The target is a THIF-type NAD/FAD binding fold domain-containing protein from Arthrobacter, and the sequence used here may represent one domain of it.

Target sequence: MAELKINPGLRLIERRGTVQIGLGPTGLVLEGTGQGDLEFLYRLRTGLDDTELDRTAVDCAITPERAQALVAALESVLVEPPAKSEQLSGLRLDRLAPDRAHWSAVYSVDSSSLLADRARAAVHLIGLGRTGGAVACALAAAGVGTLLLEDRASVGPADVGSGAFRLADVGLNRAQAVRKMIRNIDPTVSTHILSNSMDPEAAAGRPRFLNLVIYTDRDVPNARISRGLSEGDNPHLSLLLRERDALIGPLVVPGQSACLDCLDRHHAQTDPDWYELCSQVHGASAETGAVDEVAQSVAAAGLASLQSLLFLDGRNRPAAWSAVLQLRSVDGAVGRHEYRPHPECACQLQPALQDSSSGSRGFEAN

The site spreads across strands, helices and loops. It combines nonpolar side chains and backbone groups available for hydrogen bonding with a number of charged residues, many of them arginines. The binder is a 77-residue minibinder.

Starting design: MPRFMDDDDIDDFAEYFEDDDDDDDDGLTPRELLREIRDNLIETYPRKADFWANGQSKAYRRYLKNGGGYYLRIKLK

All structures and binding effects described here are computed predictions, and none has been measured. Each round applies a set of mutations to the parent, meaning the best design so far.

In round 1, Y16R+A59S+K77L is predicted to disfavor binding to the target. Binder Y16, in the first helix, lies against target N196 and S197 and forms a backbone hydrogen bond with S195. Arginine keeps that bond and adds a salt bridge to target E150, but gives up N196, while the binder's neighboring F17 and E18 also lose contacts. Binder S59 and L77 make hydrogen bonds to target Y107 and R66, respectively. The new polar contacts may fail to repay the disturbed packing, although no single mutation can be blamed. The parent is retained.

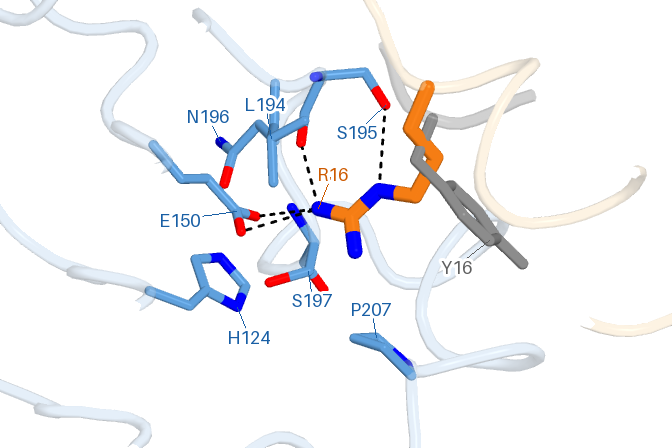
Y16R near target E150, S195, N196 and S197, with the old side chain in gray, the new one in orange and target residues in blue. Throughout, dashed lines are the polar contacts of just the one model drawn; the description keeps to bonds found in a majority of the models.

Round 2 tests D19E+D22E, and in silico the variant's affinity is on par with the parent's. Each mutation lengthens an acidic loop residue by a methylene group. Binder position 19 has no lasting contact in either form, and position 22 loses a backbone hydrogen bond to target R183. That bond appears dispensable in this setting. Neither mutation is kept.

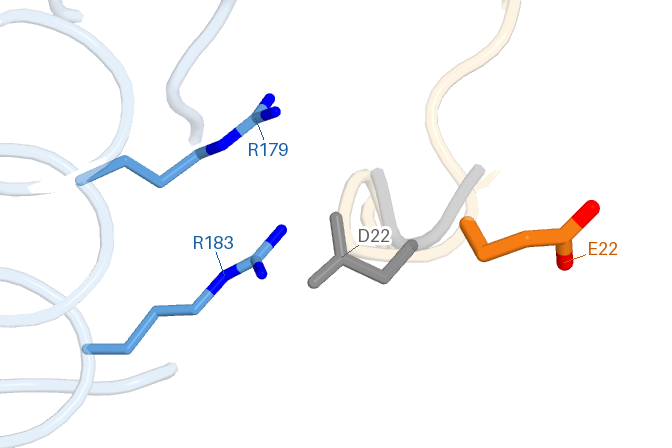
D22E shown with target R179 and R183.

The round 3 variant, F13G+D26H+S57Q, seems from the prediction to bind far less strongly than the parent. Binder F13 normally sits among target L194, S197, R206 and F209. Binder D26 hydrogen-bonds to target S190 and H192, and binder S57 to target N316. The variant cannot be placed reliably, so its contacts are unknown. Glycine removes an aromatic ring and tends to destabilize helices, which offers a plausible cause, but the polar mutations may contribute too. The parent stands.

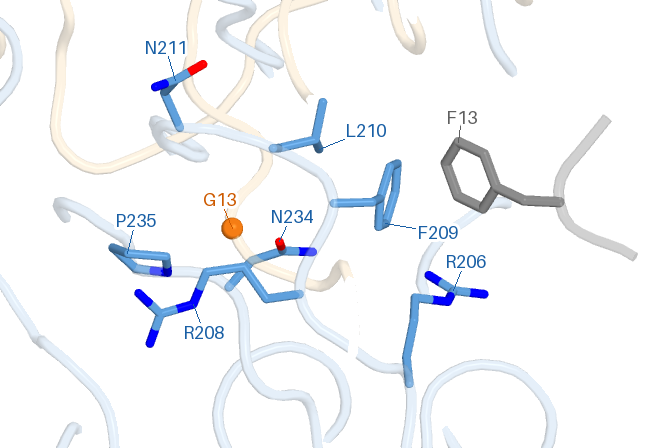
F13G, with the variant superimposed on the parent's pose, near target R206, R208, F209 and L210.

In round 4, F4R+D9N+I74V makes the design a poorer predicted binder than the parent. Binder F4 rests on target R208, and arginine in its place brings like charges together. Binder N9 loses the aspartate's packing against target P207, and binder R3 loses its backbone bond to target R208. Near the other terminus, V74 preserves the backbone bonds to target V29 and E31 but no longer reaches L28 or A73. Charge repulsion and reduced nonpolar contact could both matter, and the set is dropped.

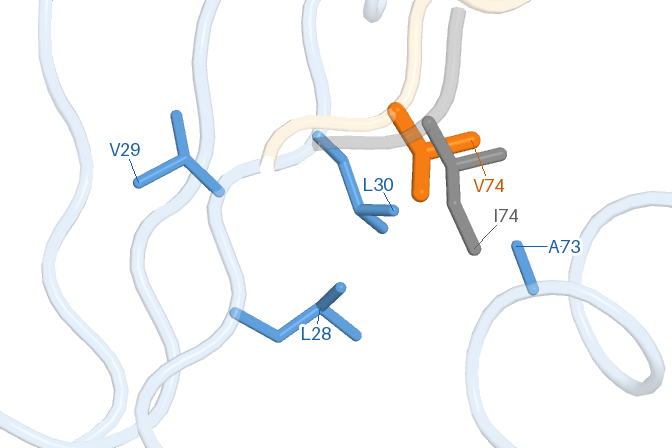
I74V shown with target L28, V29, L30 and A73.

Round 5 introduces A53K+Y60L+L72P, which has a neutral influence on modelled binding. Proline lacks an amide hydrogen, and binder position 72 accordingly loses its backbone bond to target G27, while keeping its contacts with L28 and V29. Binder L60 settles against target N316, whereas binder K53 only grazes target Q256 and R317. Small gains and losses may cancel. The parent is unchanged.

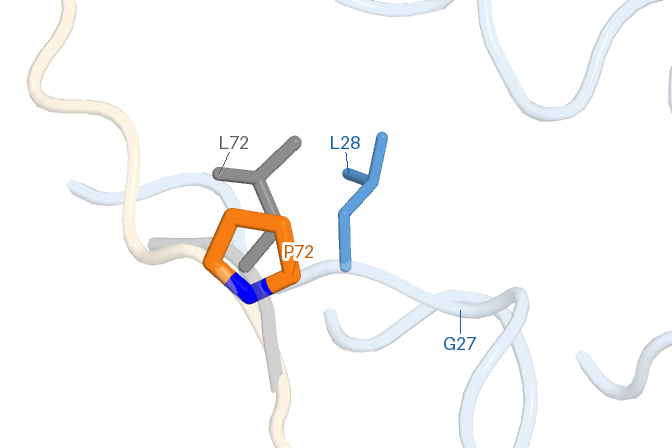
L72P beside target G27 and L28.

With F4R+N40T in round 6, computed affinity declines sharply relative to the parent. Binder T40, in the second helix, still touches target R120 but lacks the hydrogen bond made by asparagine. Binder R4 finds no stable partner, and the adjacent P2 and R3 lose their hold on target P207 and R208. Both variants carrying F4R thus show a loosened N-terminus, suggesting that phenylalanine helps seat this segment. Its effect cannot be separated from that of N40T, and both are discarded.

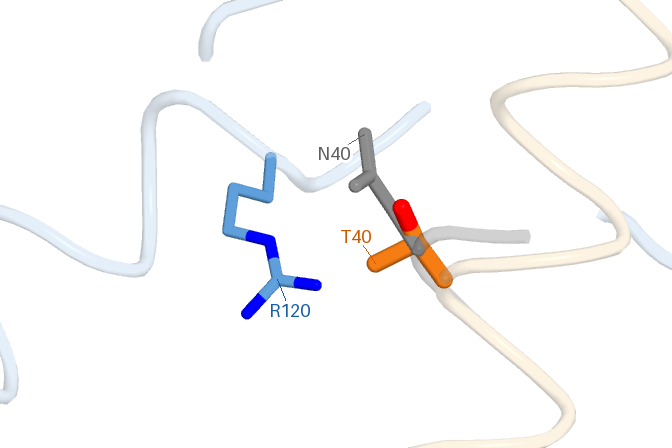
N40T beside target R120.

Round 7 brings F17P+R47H+F51M, and it seems from the model that this variant binds much less strongly than the parent. Binder F17 had covered target L148, H192 and L194, binder R47 had paired with target D117, and binder F51 had rested on target G314 and R315. No dependable arrangement emerges for the variant, which is set aside. Proline removes a ring of aromatic surface and constrains the loop, while the shorter, mostly neutral histidine is a poor substitute in a salt bridge. Any of the mutations could contribute.

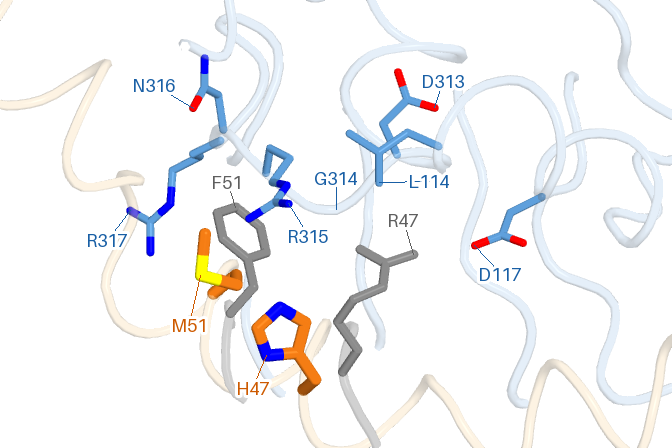
F51M and R47H shown with target D117, D313, G314, R315 and N316.

In round 8, R3Q+L34Y+I37Y is expected to make a far poorer binder than the parent. Binder L34 and I37 share a face of the second helix and meet target F209 and A122, respectively, while binder R3 lies along target P207 and R208. Tyrosines may be too bulky or too polar for this aliphatic face, but the variant's placement is too uncertain to confirm that. The parent remains.

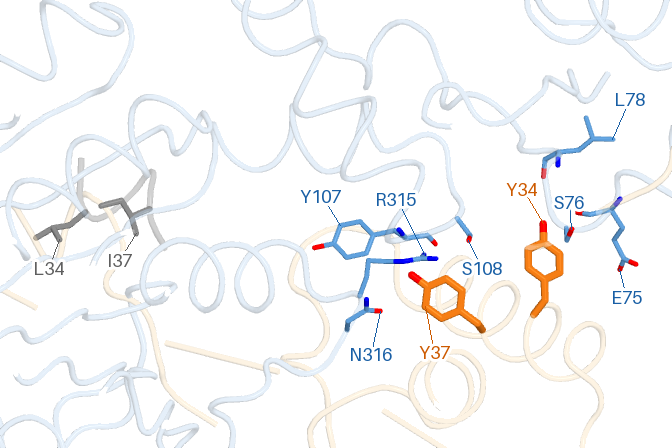
I37Y and L34Y, with the variant overlaid on the parent's pose, shown with target E75, S76, L78, Y107, S108, R315 and N316.

In round 9, L33A+A59S+L76R is predicted to favor binding to the target. Binder L76 had made a backbone bond to target E31 and leaned on R66 and L70. Arginine instead forms a salt bridge with target E31 and lies against V29, despite the nearby positive charge of target R15. Binder A33 keeps contact with target H192 but leaves T146, and in the shifted pose binder I37 reaches target T146 and F209. Binder S59 makes only glancing contact.

The new charge pair and the reseated helix are both plausible explanations. A59S also appeared in the unfavorable round 1, so its own effect is unresolved. All three mutations pass into the new parent.

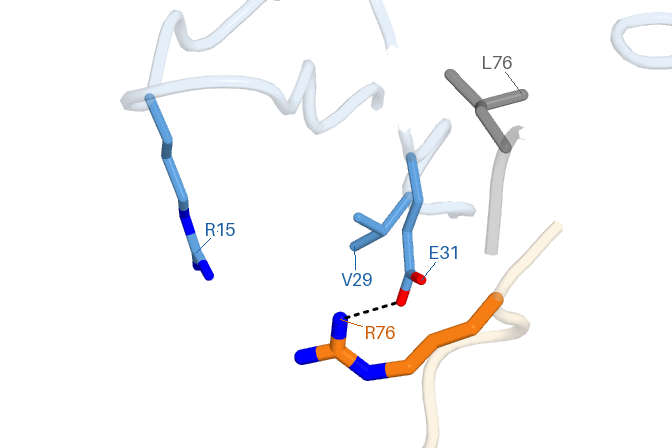
L76R, with the old binder superimposed on the new pose, near target R15, V29 and E31.

Round 10 tests D19E+K58P, whose affinity in silico matches that of the new parent. Neither binder position engages the target consistently before or after mutation. Elsewhere, binder D21 gains a salt bridge to target R179 and binder K75 loses contact with target L28. Proline is apparently tolerated at position 58, perhaps because it falls at the start of the third helix, where an amide hydrogen is less needed. The pair is not carried forward.

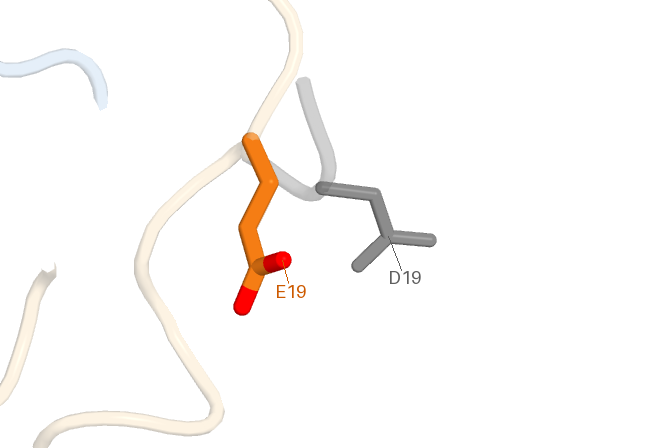
D19E, with no target residue close enough to be drawn.

The L41K+F51L variant of round 11 appears, by prediction, to bind far less strongly than the parent. Binder L41 lies against target R208 and F209, whereas lysine abandons them and merely brushes target R120. Binder F51, which in this parent spans target F311, G314, R315, N316 and W321, becomes a leucine that scarcely reaches R315. A positive charge probably suits the arginine-flanked nonpolar patch poorly, and the same helix loses aromatic packing further along. The parent is kept.

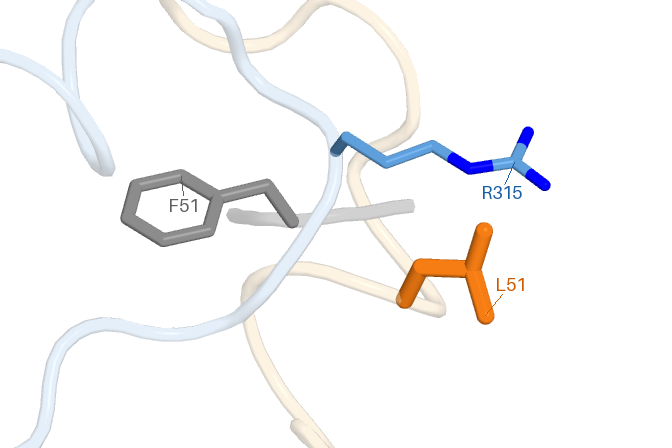
F51L, with the old binder overlaid on the new pose, beside target R315.

In round 12, F51L+Q56F makes the design a better predicted binder than the parent. Binder L51 again covers less surface, resting only on target R315. However, binder position 56 changes from a glutamine at the margin of contact to a phenylalanine spread over target R315, N316, R317 and W321. An aromatic ring suits both tryptophan and the flat and aliphatic portions of arginine. Binder W52 also gains a hydrogen bond to the backbone of target G314.

F56 seems to take over much of the surface that F51 vacates. Since F51L is compatible with a gain here, L41K becomes the likelier cause of the previous loss, although F51L may be costly without F56. This variant becomes the parent.

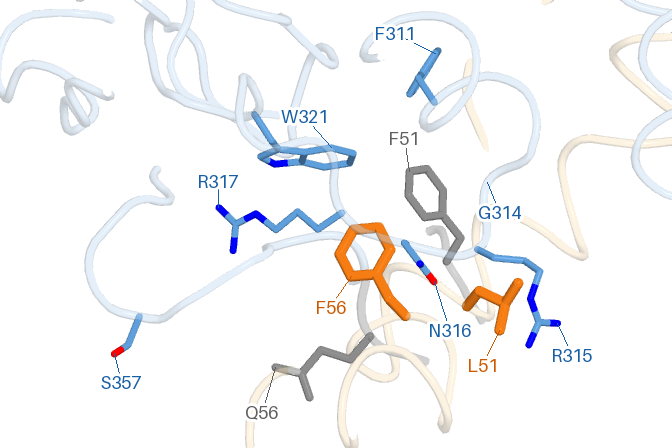
F51L and Q56F shown with target F311, G314, R315, N316, R317 and W321.

Round 13 applies W52R+K58P, which strongly disfavors modelled binding. Binder W52 nestles against target Q256, F311 and W321 while bonding to the G314 backbone. Arginine would replace its broad ring system with a positive charge in an already basic region, though the variant yields no trustworthy pose to inspect. Because K58P was tolerated in round 10, albeit in an earlier parent, loss of the tryptophan is the more probable cause. Neither mutation is adopted.

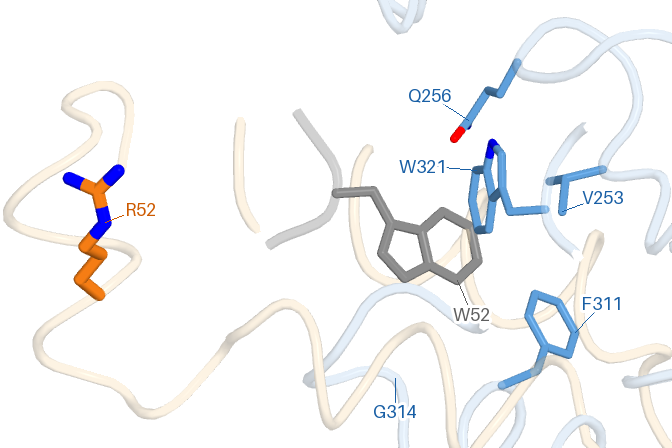
W52R, with the variant superimposed on the parent's pose, near target V253, Q256, F311, G314 and W321.

With D19E+T44L+Y71P in round 14, computed affinity declines relative to the parent. Binder E19 remains out of contact, while binder L44 packs against target D117 and R120, where threonine hardly touched. Binder Y71 has no stable contact in this parent, and proline there meets target L23. These local gains do not explain the decline. The pose shifts, however, and binder F4 and M5 lose contacts with target R208, so the cost may arise at a distance. The parent is retained.

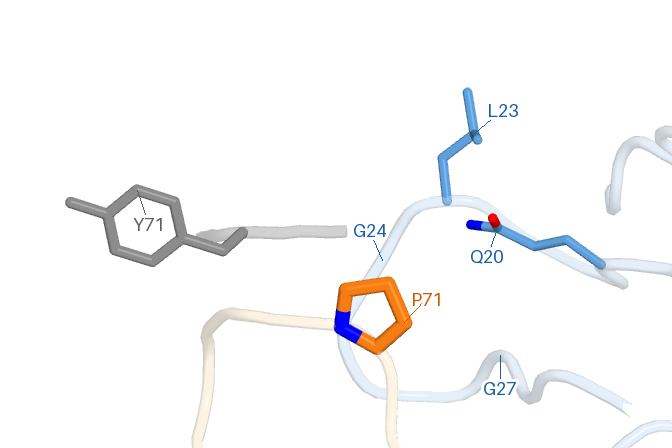
Y71P, with the old binder placed on the new pose, near target Q20, L23, G24 and G27.

Round 15 introduces L34V+Y45V+G69N, and the variant seems in the model to bind much less strongly than the parent. Binder L34 had rested on target F209, whereas binder Y45 only skimmed target R208 and Q256, and binder G69 target P25. Valine is short and favors helices less than leucine does, and replacing glycine restricts a loop, so the binder's own fold may suffer. Without a reliable pose this remains conjecture, and the set is rejected.

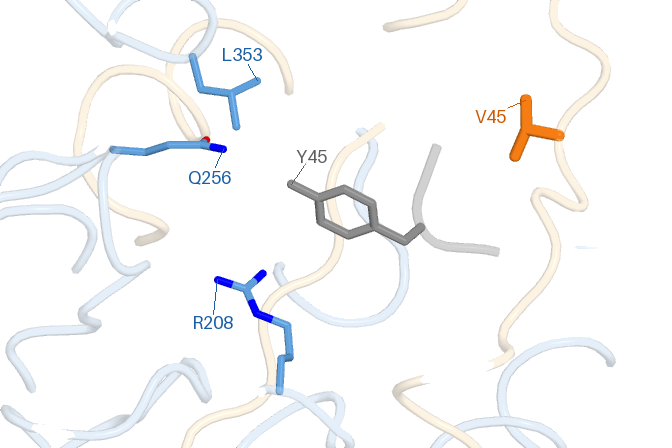
Y45V, with the variant overlaid on the parent's pose, near target R208, Q256 and L353.

The best design overall is the product of round 12, carrying L33A+F51L+Q56F+A59S+L76R. It is predicted to bind better than the starting design, and its interface is modelled with confidence.

Final design: MPRFMDDDDIDDFAEYFEDDDDDDDDGLTPREALREIRDNLIETYPRKADLWANGFSKSYRRYLKNGGGYYLRIKRK

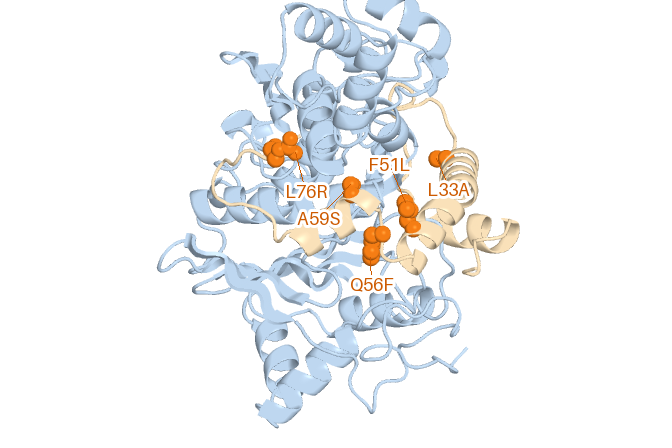
The whole final complex, with the target in pale blue, the binder in pale orange and side chains that differ from the start as orange spheres.

The predictions favor a binder that covers two regions with nonpolar side chains, though individual preferences are inferred from grouped mutations. Around target H192, L194, R208 and F209, they favor aromatic residues at binder positions 4, 13, 16 and 17, and leucine or isoleucine at 34, 37 and 41, with room for alanine at 33. Around target F311, R315 and W321, they favor binder W52 with another aromatic ring nearby, the best combination tried being F56 with L51.

Polar partners complete the favored interface: binder D22 and D25 face target R179 and R183, binder D26 meets target S190 and H192, and binder E43 and R47 pair with target R120 and D117. Binder R76 belongs to a favorable set, although its salt bridge is not among the final contacts. The predictions argue against positive charge at binder positions 4, 16, 41 and 52, against glycine or proline in place of F13 and F17, and against reshaping the aliphatic face of the second helix. They favor added contacts only when the established packing is preserved or replaced.